# Sequence changes in a minibinder against ferritin

The target was ferritin from Alphaproteobacteria.

Target sequence: MRISENLQKALNAQIKAELDSAYLYLGMANWLQGKNFSGMAHWFRVQAKEEQEHAMKIHDYLIERGVTPVLLSVEAPKTNWNSVADVFKKAYEHECDVTKMIYDLVDMATADKDYASISMLQWFVNEQVEEEAQSCELAETSAAIGESLSGLMVFDQRLGARKED

Starting binder sequence: ESSKKISKKLFKEFQEALELIKYLAERGNPNAENYLKLFIEYFAERVPELDEEQVESILKLFKEVVEEIKRQRRRRRRRRRRR

The two are predicted to dock like this:
Amino acid sequence: MRISENLQKALNAQIKAELDSAYLYLGMANWLQGKNFSGMAHWFRVQAKEEQEHAMKIHDYLIERGVTPVLLSVEAPKTNWNSVADVFKKAYEHECDVTKMIYDLVDMATADKDYASISMLQWFVNEQVEEEAQSCELAETSAAIGESLSGLMVFDQRLGARKED
Amino acid sequence: ESSKKISKKLFKEFQEALELIKYLAERGNPNAENYLKLFIEYFAERVPELDEEQVESILKLFKEVVEEIKRQRRRRRRRRRRR
């Protein structure tokens, strides 16, 4: 069974979206590093690497289905944020936007009765539940800390302990 | 009067930050230096909001933190120089 042309286009757009996420998180990491928040920068560098893995998961799935992936332009992220709390708020909002894109893919695969694509996308559905919960908690924590310098340093220590999986 | 309450809160925040940096430095945590750079940036912006006594107190603690970082660097160098 072939993937529909519409779903192929949407999956190619999702590869781009996952790579856009990687670039965004790397941009956030760079800004945090410049502010001497090396632990938070590390957290986002790890997240950026995971987003690259998400892009490759879709890419390799298309190849398995006999489709040559079409690579689209990746967007440069902005270079400035208003605060640490702003970075985490924007990261959470971004994950919510990605969730909507994943759900749109599920709707398309369902309408096509493309059961293999529905199955593959379940991994992304579960991943987005985790991504939203994690990014939401970090956004709420950074908002509560505000401009407390000691609070920001403790938060930085916590995030710097993130392990690469 | 409102300004003086904000000044007391800001002074306490800078004290707490330096105490944490000192704690990390005493344990050889490499983030102590990065946090000291962060402290300098935040403090420089807000010095006009503090009175002279508050600034003097913070600068005294700041010097203690710098000396602790220097002490830890010397300790690491001696450990590497085995015979």

All structures and binding outcomes described here were computed rather than measured.

## Lysine 9 to alanine, leucine 38 to alanine, arginine 77 to glutamate

The starting binder was the initial template for changes. Its Leu38, in helix 2, lay against target Phe37 and Leu149, while its Lys9 and Arg77 made no lasting contact. Relative to the template, the changes made the predicted interaction neither stronger nor weaker, and were dropped. Binder Ala38 still touched target Phe37, suggesting that leucine's reach to Leu149 was dispensable.

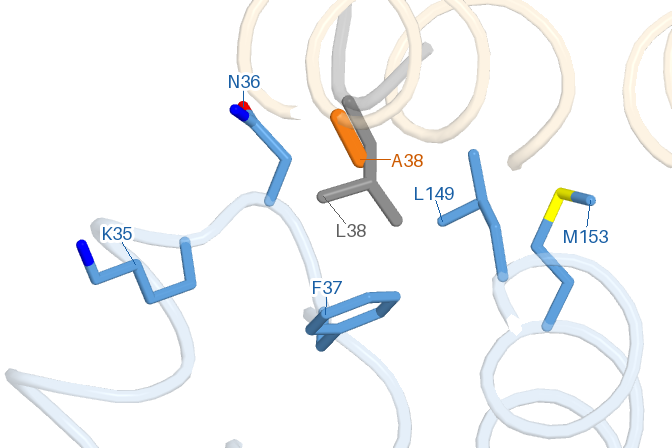
Leucine 38 to alanine near target Phe37 and Leu149, with the old side chain gray, the new one orange and target residues blue. Only one of the repeated predictions is pictured each time, with dashes for its possible hydrogen bonds; the text counts only contacts that most of the models share.

## Glutamate 1 to glutamine, alanine 17 to isoleucine, isoleucine 69 to valine

Of these binder residues, only Ala17 in helix 1 met the target, at Leu149. The variant showed a gain in predicted affinity and became the template. Ile17 kept that contact, and binder Asn29 replaced Asn31 in hydrogen bonding to target Gln157. A larger aliphatic side chain plausibly covered the target's leucine better, although this change was not isolated.

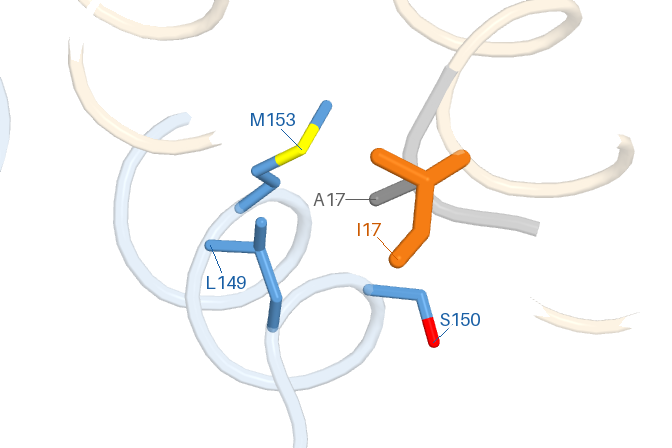
Alanine 17 to isoleucine beside target Leu149, Ser150 and Met153.

## Leucine 20 to methionine, phenylalanine 39 to valine, tyrosine 42 to histidine

Binder Leu20 rested on target Met153, while binder Tyr42 and, marginally, Phe39 met target Leu149. The computed change in binding was a large decrease, and the template was kept. The variant could not be placed reliably on the target. Shrinking both aromatic residues may have undermined the hydrophobic surface facing Leu149.

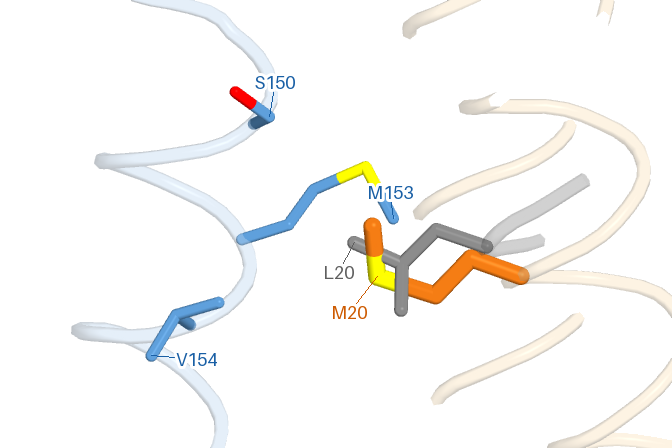
Leucine 20 to methionine near target Ser150, Met153 and Val154.

## Isoleucine 17 to phenylalanine, lysine 37 to serine, leucine 38 to isoleucine

In the template, Ile17 touched target Leu149, Lys37 touched target Asn36, and Leu38 touched both of these and target Phe37. According to the prediction, the changes made the binder much worse at holding the target, and they were discarded. No dependable binding geometry emerged. Phenylalanine may have crowded the site, or serine and β-branched isoleucine may have destabilized helix 2.

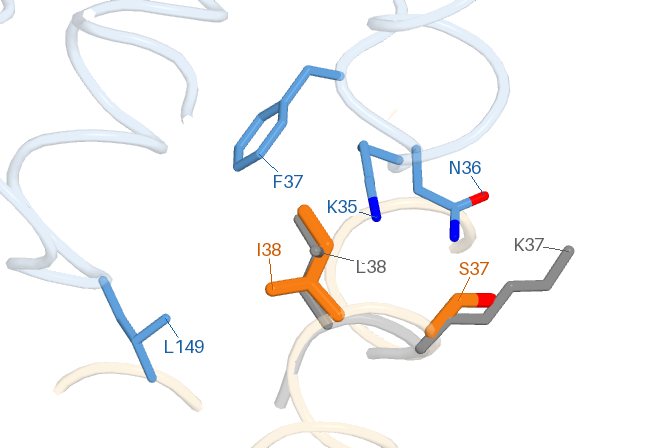
Leucine 38 to isoleucine and lysine 37 to serine near target Asn36, Phe37 and Leu149.

## Asparagine 31 to serine, tyrosine 35 to phenylalanine, leucine 38 to tyrosine

Binder Tyr35 lay against target Met153, Asp156 and Gln157, hydrogen bonding to the latter two. Binder Asn31 only grazed the target, and Leu38 spanned target Asn36, Phe37 and Leu149. The computed outcome was strongly negative for binding, leaving the template unchanged. The variant's placement was uncertain, but loss of the Tyr35 hydroxyl and added bulk at position 38 were both plausible causes.

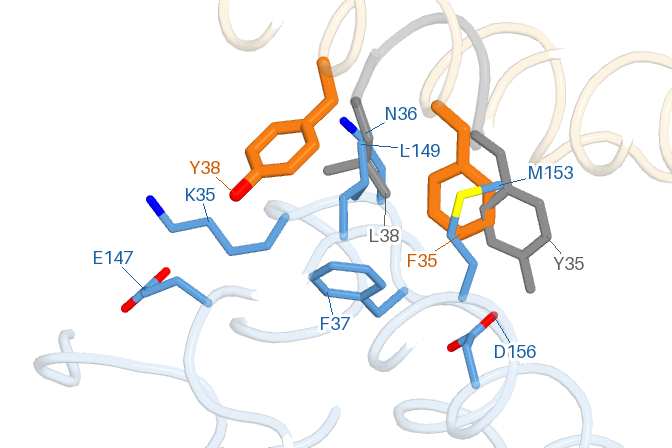
Tyrosine 35 to phenylalanine and leucine 38 to tyrosine near target Phe37, Leu149, Met153 and Asp156.

## Isoleucine 21 to threonine, asparagine 34 to serine, leucine 38 to phenylalanine

Binder Ile21 contacted target Met153, and binder Asn34 touched target Asn36 and hydrogen bonded to target Ser38. Binder Leu38 still met target Asn36, Phe37 and Leu149. Predicted affinity declined steeply from the template, which was retained. No convincing complex was obtained. The smaller residues may have weakened their contacts, or a ring may have fitted poorly at position 38.

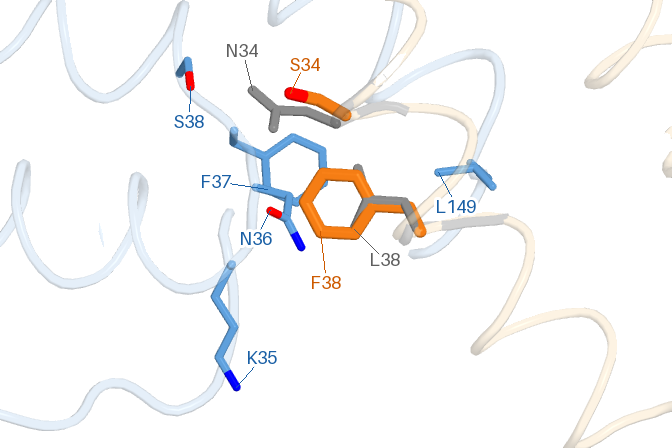
Leucine 38 to phenylalanine and asparagine 34 to serine, superposed on the template's pose, near target Asn36, Phe37 and Ser38.

## Lysine 8 to arginine, tyrosine 23 to glutamate, leucine 38 to alanine

Binder Lys8 and Tyr23, in helix 1, had no persistent partners, whereas Leu38 sat against target Asn36, Phe37 and Leu149. The changes made the predicted interaction stronger, and the variant became the template. Ala38 only skimmed the target, but binder Phe39 settled against target Leu149, and binder Arg46 formed a salt bridge with target Glu147. Alanine may have let helix 2 seat better. However, it had also appeared in the neutral first variant, so the benefit probably depended on context or on the accompanying changes.

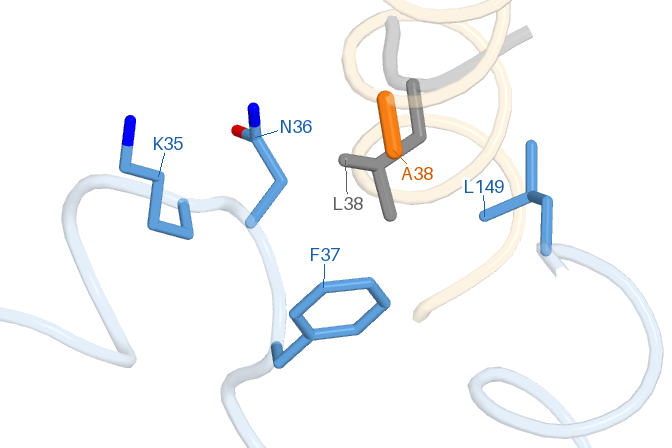
Leucine 38 to alanine near target Lys35, Asn36, Phe37 and Leu149.

## Serine 2 to asparagine, lysine 5 to glutamate, lysine 70 to glutamate

None of these binder residues consistently touched the target. The variant showed essentially no change in predicted affinity and was not adopted. The new side chains also stayed clear of the interface, and a salt bridge between binder Glu41 and target Lys35 appeared without evident benefit.

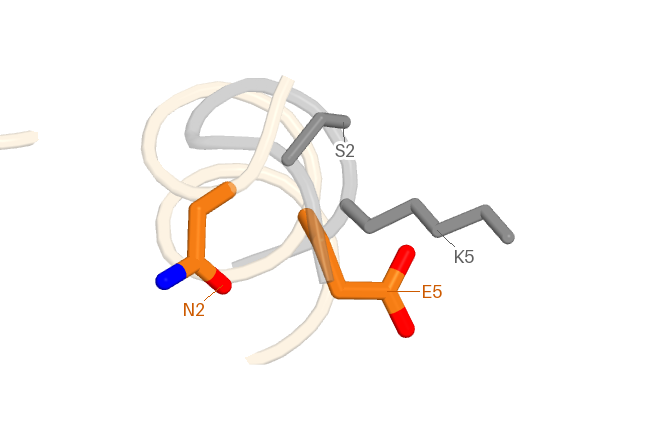
Serine 2 to asparagine and lysine 5 to glutamate, with no target residue near enough to draw.

## Isoleucine 17 to valine, lysine 37 to phenylalanine, tyrosine 42 to histidine

Binder Ile17 and Tyr42 both contacted target Leu149, and binder Lys37 leaned on target Asn36. Computed binding decreased sharply, so the template stood. Val17 and His42 still reached Leu149, with Val17 also meeting target Ser150, but Phe37 scarcely touched Asn36, and the bridge to target Glu147 disappeared. The smaller side chains may have maintained contact while burying the leucine less well.

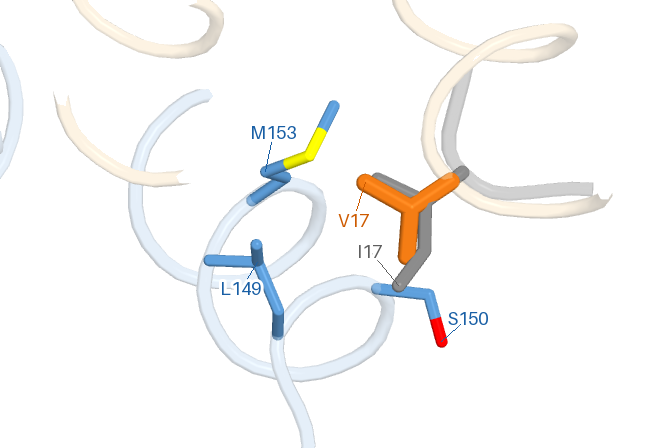
Isoleucine 17 to valine beside target Leu149, Ser150 and Met153.

## Asparagine 31 to serine, arginine 83 to glutamine

Binder Asn31, in helix 2, brushed target Ser38, Asp156 and Gln157, while the binder's terminal Arg83 had no stable partner. The changes were predicted to make the binder better at holding the target and were carried forward. Ser31 hydrogen bonded to Gln157, whereas Gln83 remained unengaged, making the shorter polar side chain the likelier contributor.

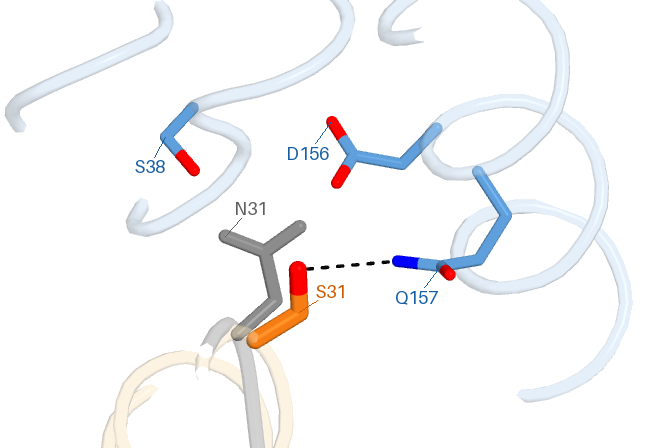
Asparagine 31 to serine near target Ser38, Asp156 and Gln157.

## Asparagine 34 to histidine, tyrosine 35 to leucine

Binder Asn34 hydrogen bonded to target Ser38, and binder Tyr35 to target Asp156, Gln157 and the Met153 backbone. Against the template, the computed result was strongly unfavorable, and the variant was set aside. Its position on the target was unresolved. A leucine side chain cannot hydrogen bond and histidine differs from asparagine in shape, so the polar network was probably disrupted.

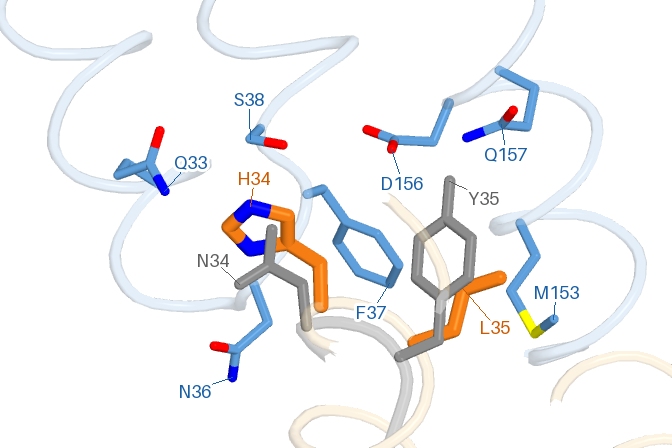
Tyrosine 35 to leucine and asparagine 34 to histidine, superposed on the template's pose, near target Ser38, Met153, Asp156 and Gln157.

## Isoleucine 17 to threonine, serine 31 to asparagine, tyrosine 42 to histidine

Binder Ile17 and Tyr42 lay against target Leu149, and binder Ser31 hydrogen bonded to target Gln157. Predicted affinity fell far below that of the template, which was kept. Thr17 and His42 still touched Leu149, but Asn31 lacked serine's hydrogen bond, and the bridge to target Glu147 was lost. These losses, and more polar surroundings for the leucine, could each have contributed.

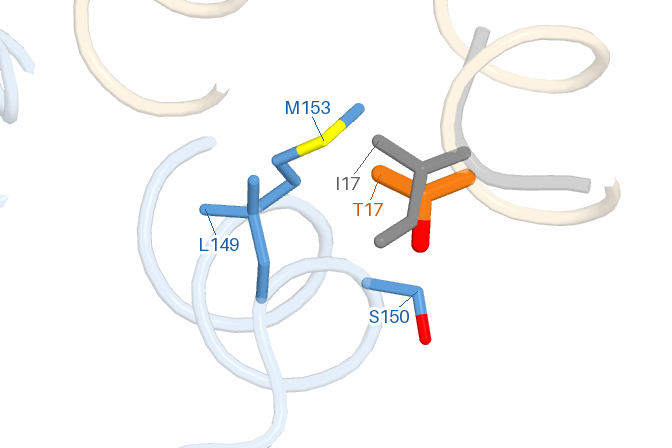
Isoleucine 17 to threonine beside target Leu149, Ser150 and Met153.

## Isoleucine 21 to tryptophan, asparagine 34 to tyrosine, lysine 37 to histidine

Binder Ile21 met target Met153, while binder Asn34 and Lys37 met target Asn36, with Asn34 also bonding to target Ser38. The changes made the modelled interaction much weaker and were rejected. Trp21 retained its partner, but Tyr34 touched Ser38 without a hydrogen bond, and His37 hardly reached Asn36. Bulky rings apparently could not replace the closer fit of the original residues.

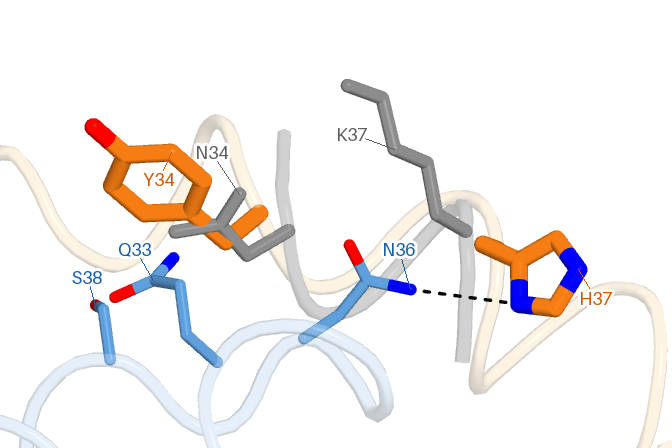
Asparagine 34 to tyrosine and lysine 37 to histidine near target Gln33, Asn36 and Ser38.

## Leucine 20 to aspartate, glutamate 33 to glycine, valine 66 to threonine

Among these binder residues, only Leu20 in helix 1 contacted the target, at Met153. The variant gained predicted affinity and became the template. Asp20 made only glancing contact with Met153, and neither Gly33 nor Thr66 engaged the target. The contacts did not explain the gain.

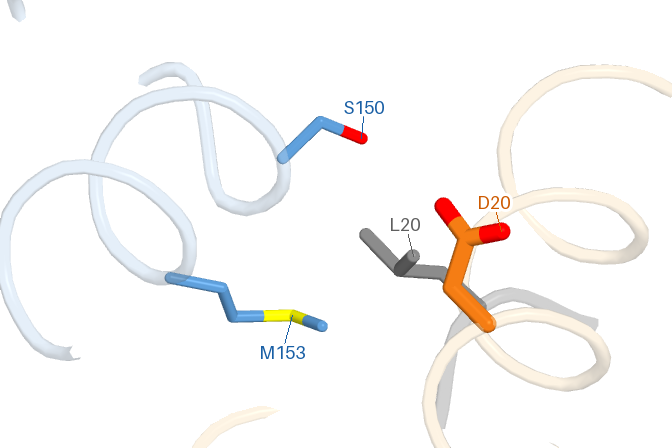
Leucine 20 to aspartate near target Ser150 and Met153.

## Serine 2 to threonine, isoleucine 6 to arginine, arginine 76 to glutamine

These residues lay toward the binder's ends and had no sustained target contact. Computed binding was about the same, and the template was retained. The replacements likewise stayed off the interface, which probably accounted for the result.

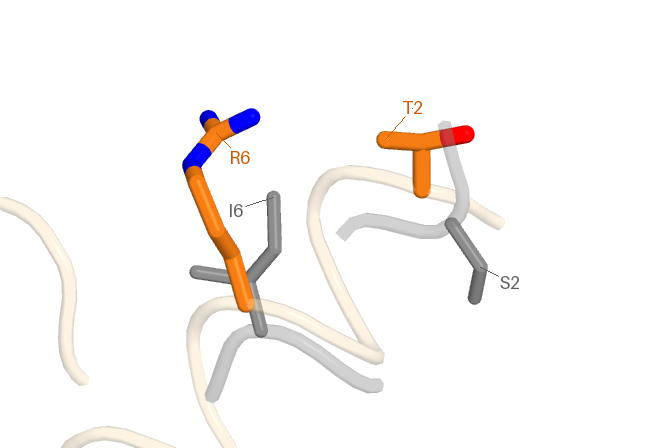
Serine 2 to threonine and isoleucine 6 to arginine, with no target residue near enough to draw.

## Final design and the target's preferences

The best design was the variant that introduced Asp20, Gly33 and Thr66. It also inherited Gln1, Arg8, Ile17, Glu23, Ser31, Ala38, Val69 and Gln83. Its interface was modelled with confidence, and its predicted binding was far better than that of the starting binder.

Final binder sequence: QSSKKISRKLFKEFQEILEDIKELAERGNPSAGNYLKAFIEYFAERVPELDEEQVESILKLFKEVTEEVKRQRRRRRRRRRRQ

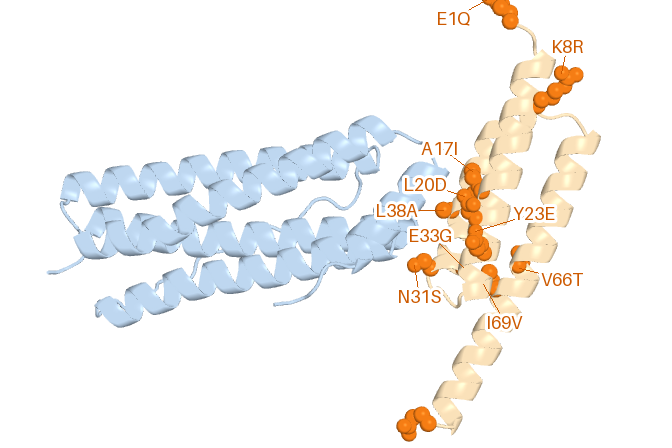
The final complex, with the target pale blue, the binder pale orange and side chains differing from the start as orange spheres.

The predictions favored hydrophobic cover for target Leu149, supplied by binder Ile17, Phe39 and Tyr42, and for target Met153, supplied by binder Ile21 and Tyr35. Tyr35 also hydrogen bonded to target Asp156 and Gln157. Compact polar binder residues suited the neighboring sites, with Asn29 and Ser31 bonding to target Gln157 and Asn34 to target Ser38. Binder Lys37 rested on target Asn36, while binder Glu41 and Arg46 paired with target Lys35 and Glu147, respectively.

Because changes came in groups, the features to avoid remained inferences. The predictions favored alanine at binder position 38 and disfavored variants with isoleucine or an aromatic ring there. They also disfavored every variant that replaced binder Ile17, Ile21, Asn34, Tyr35 or Lys37, or that put histidine in place of Tyr42.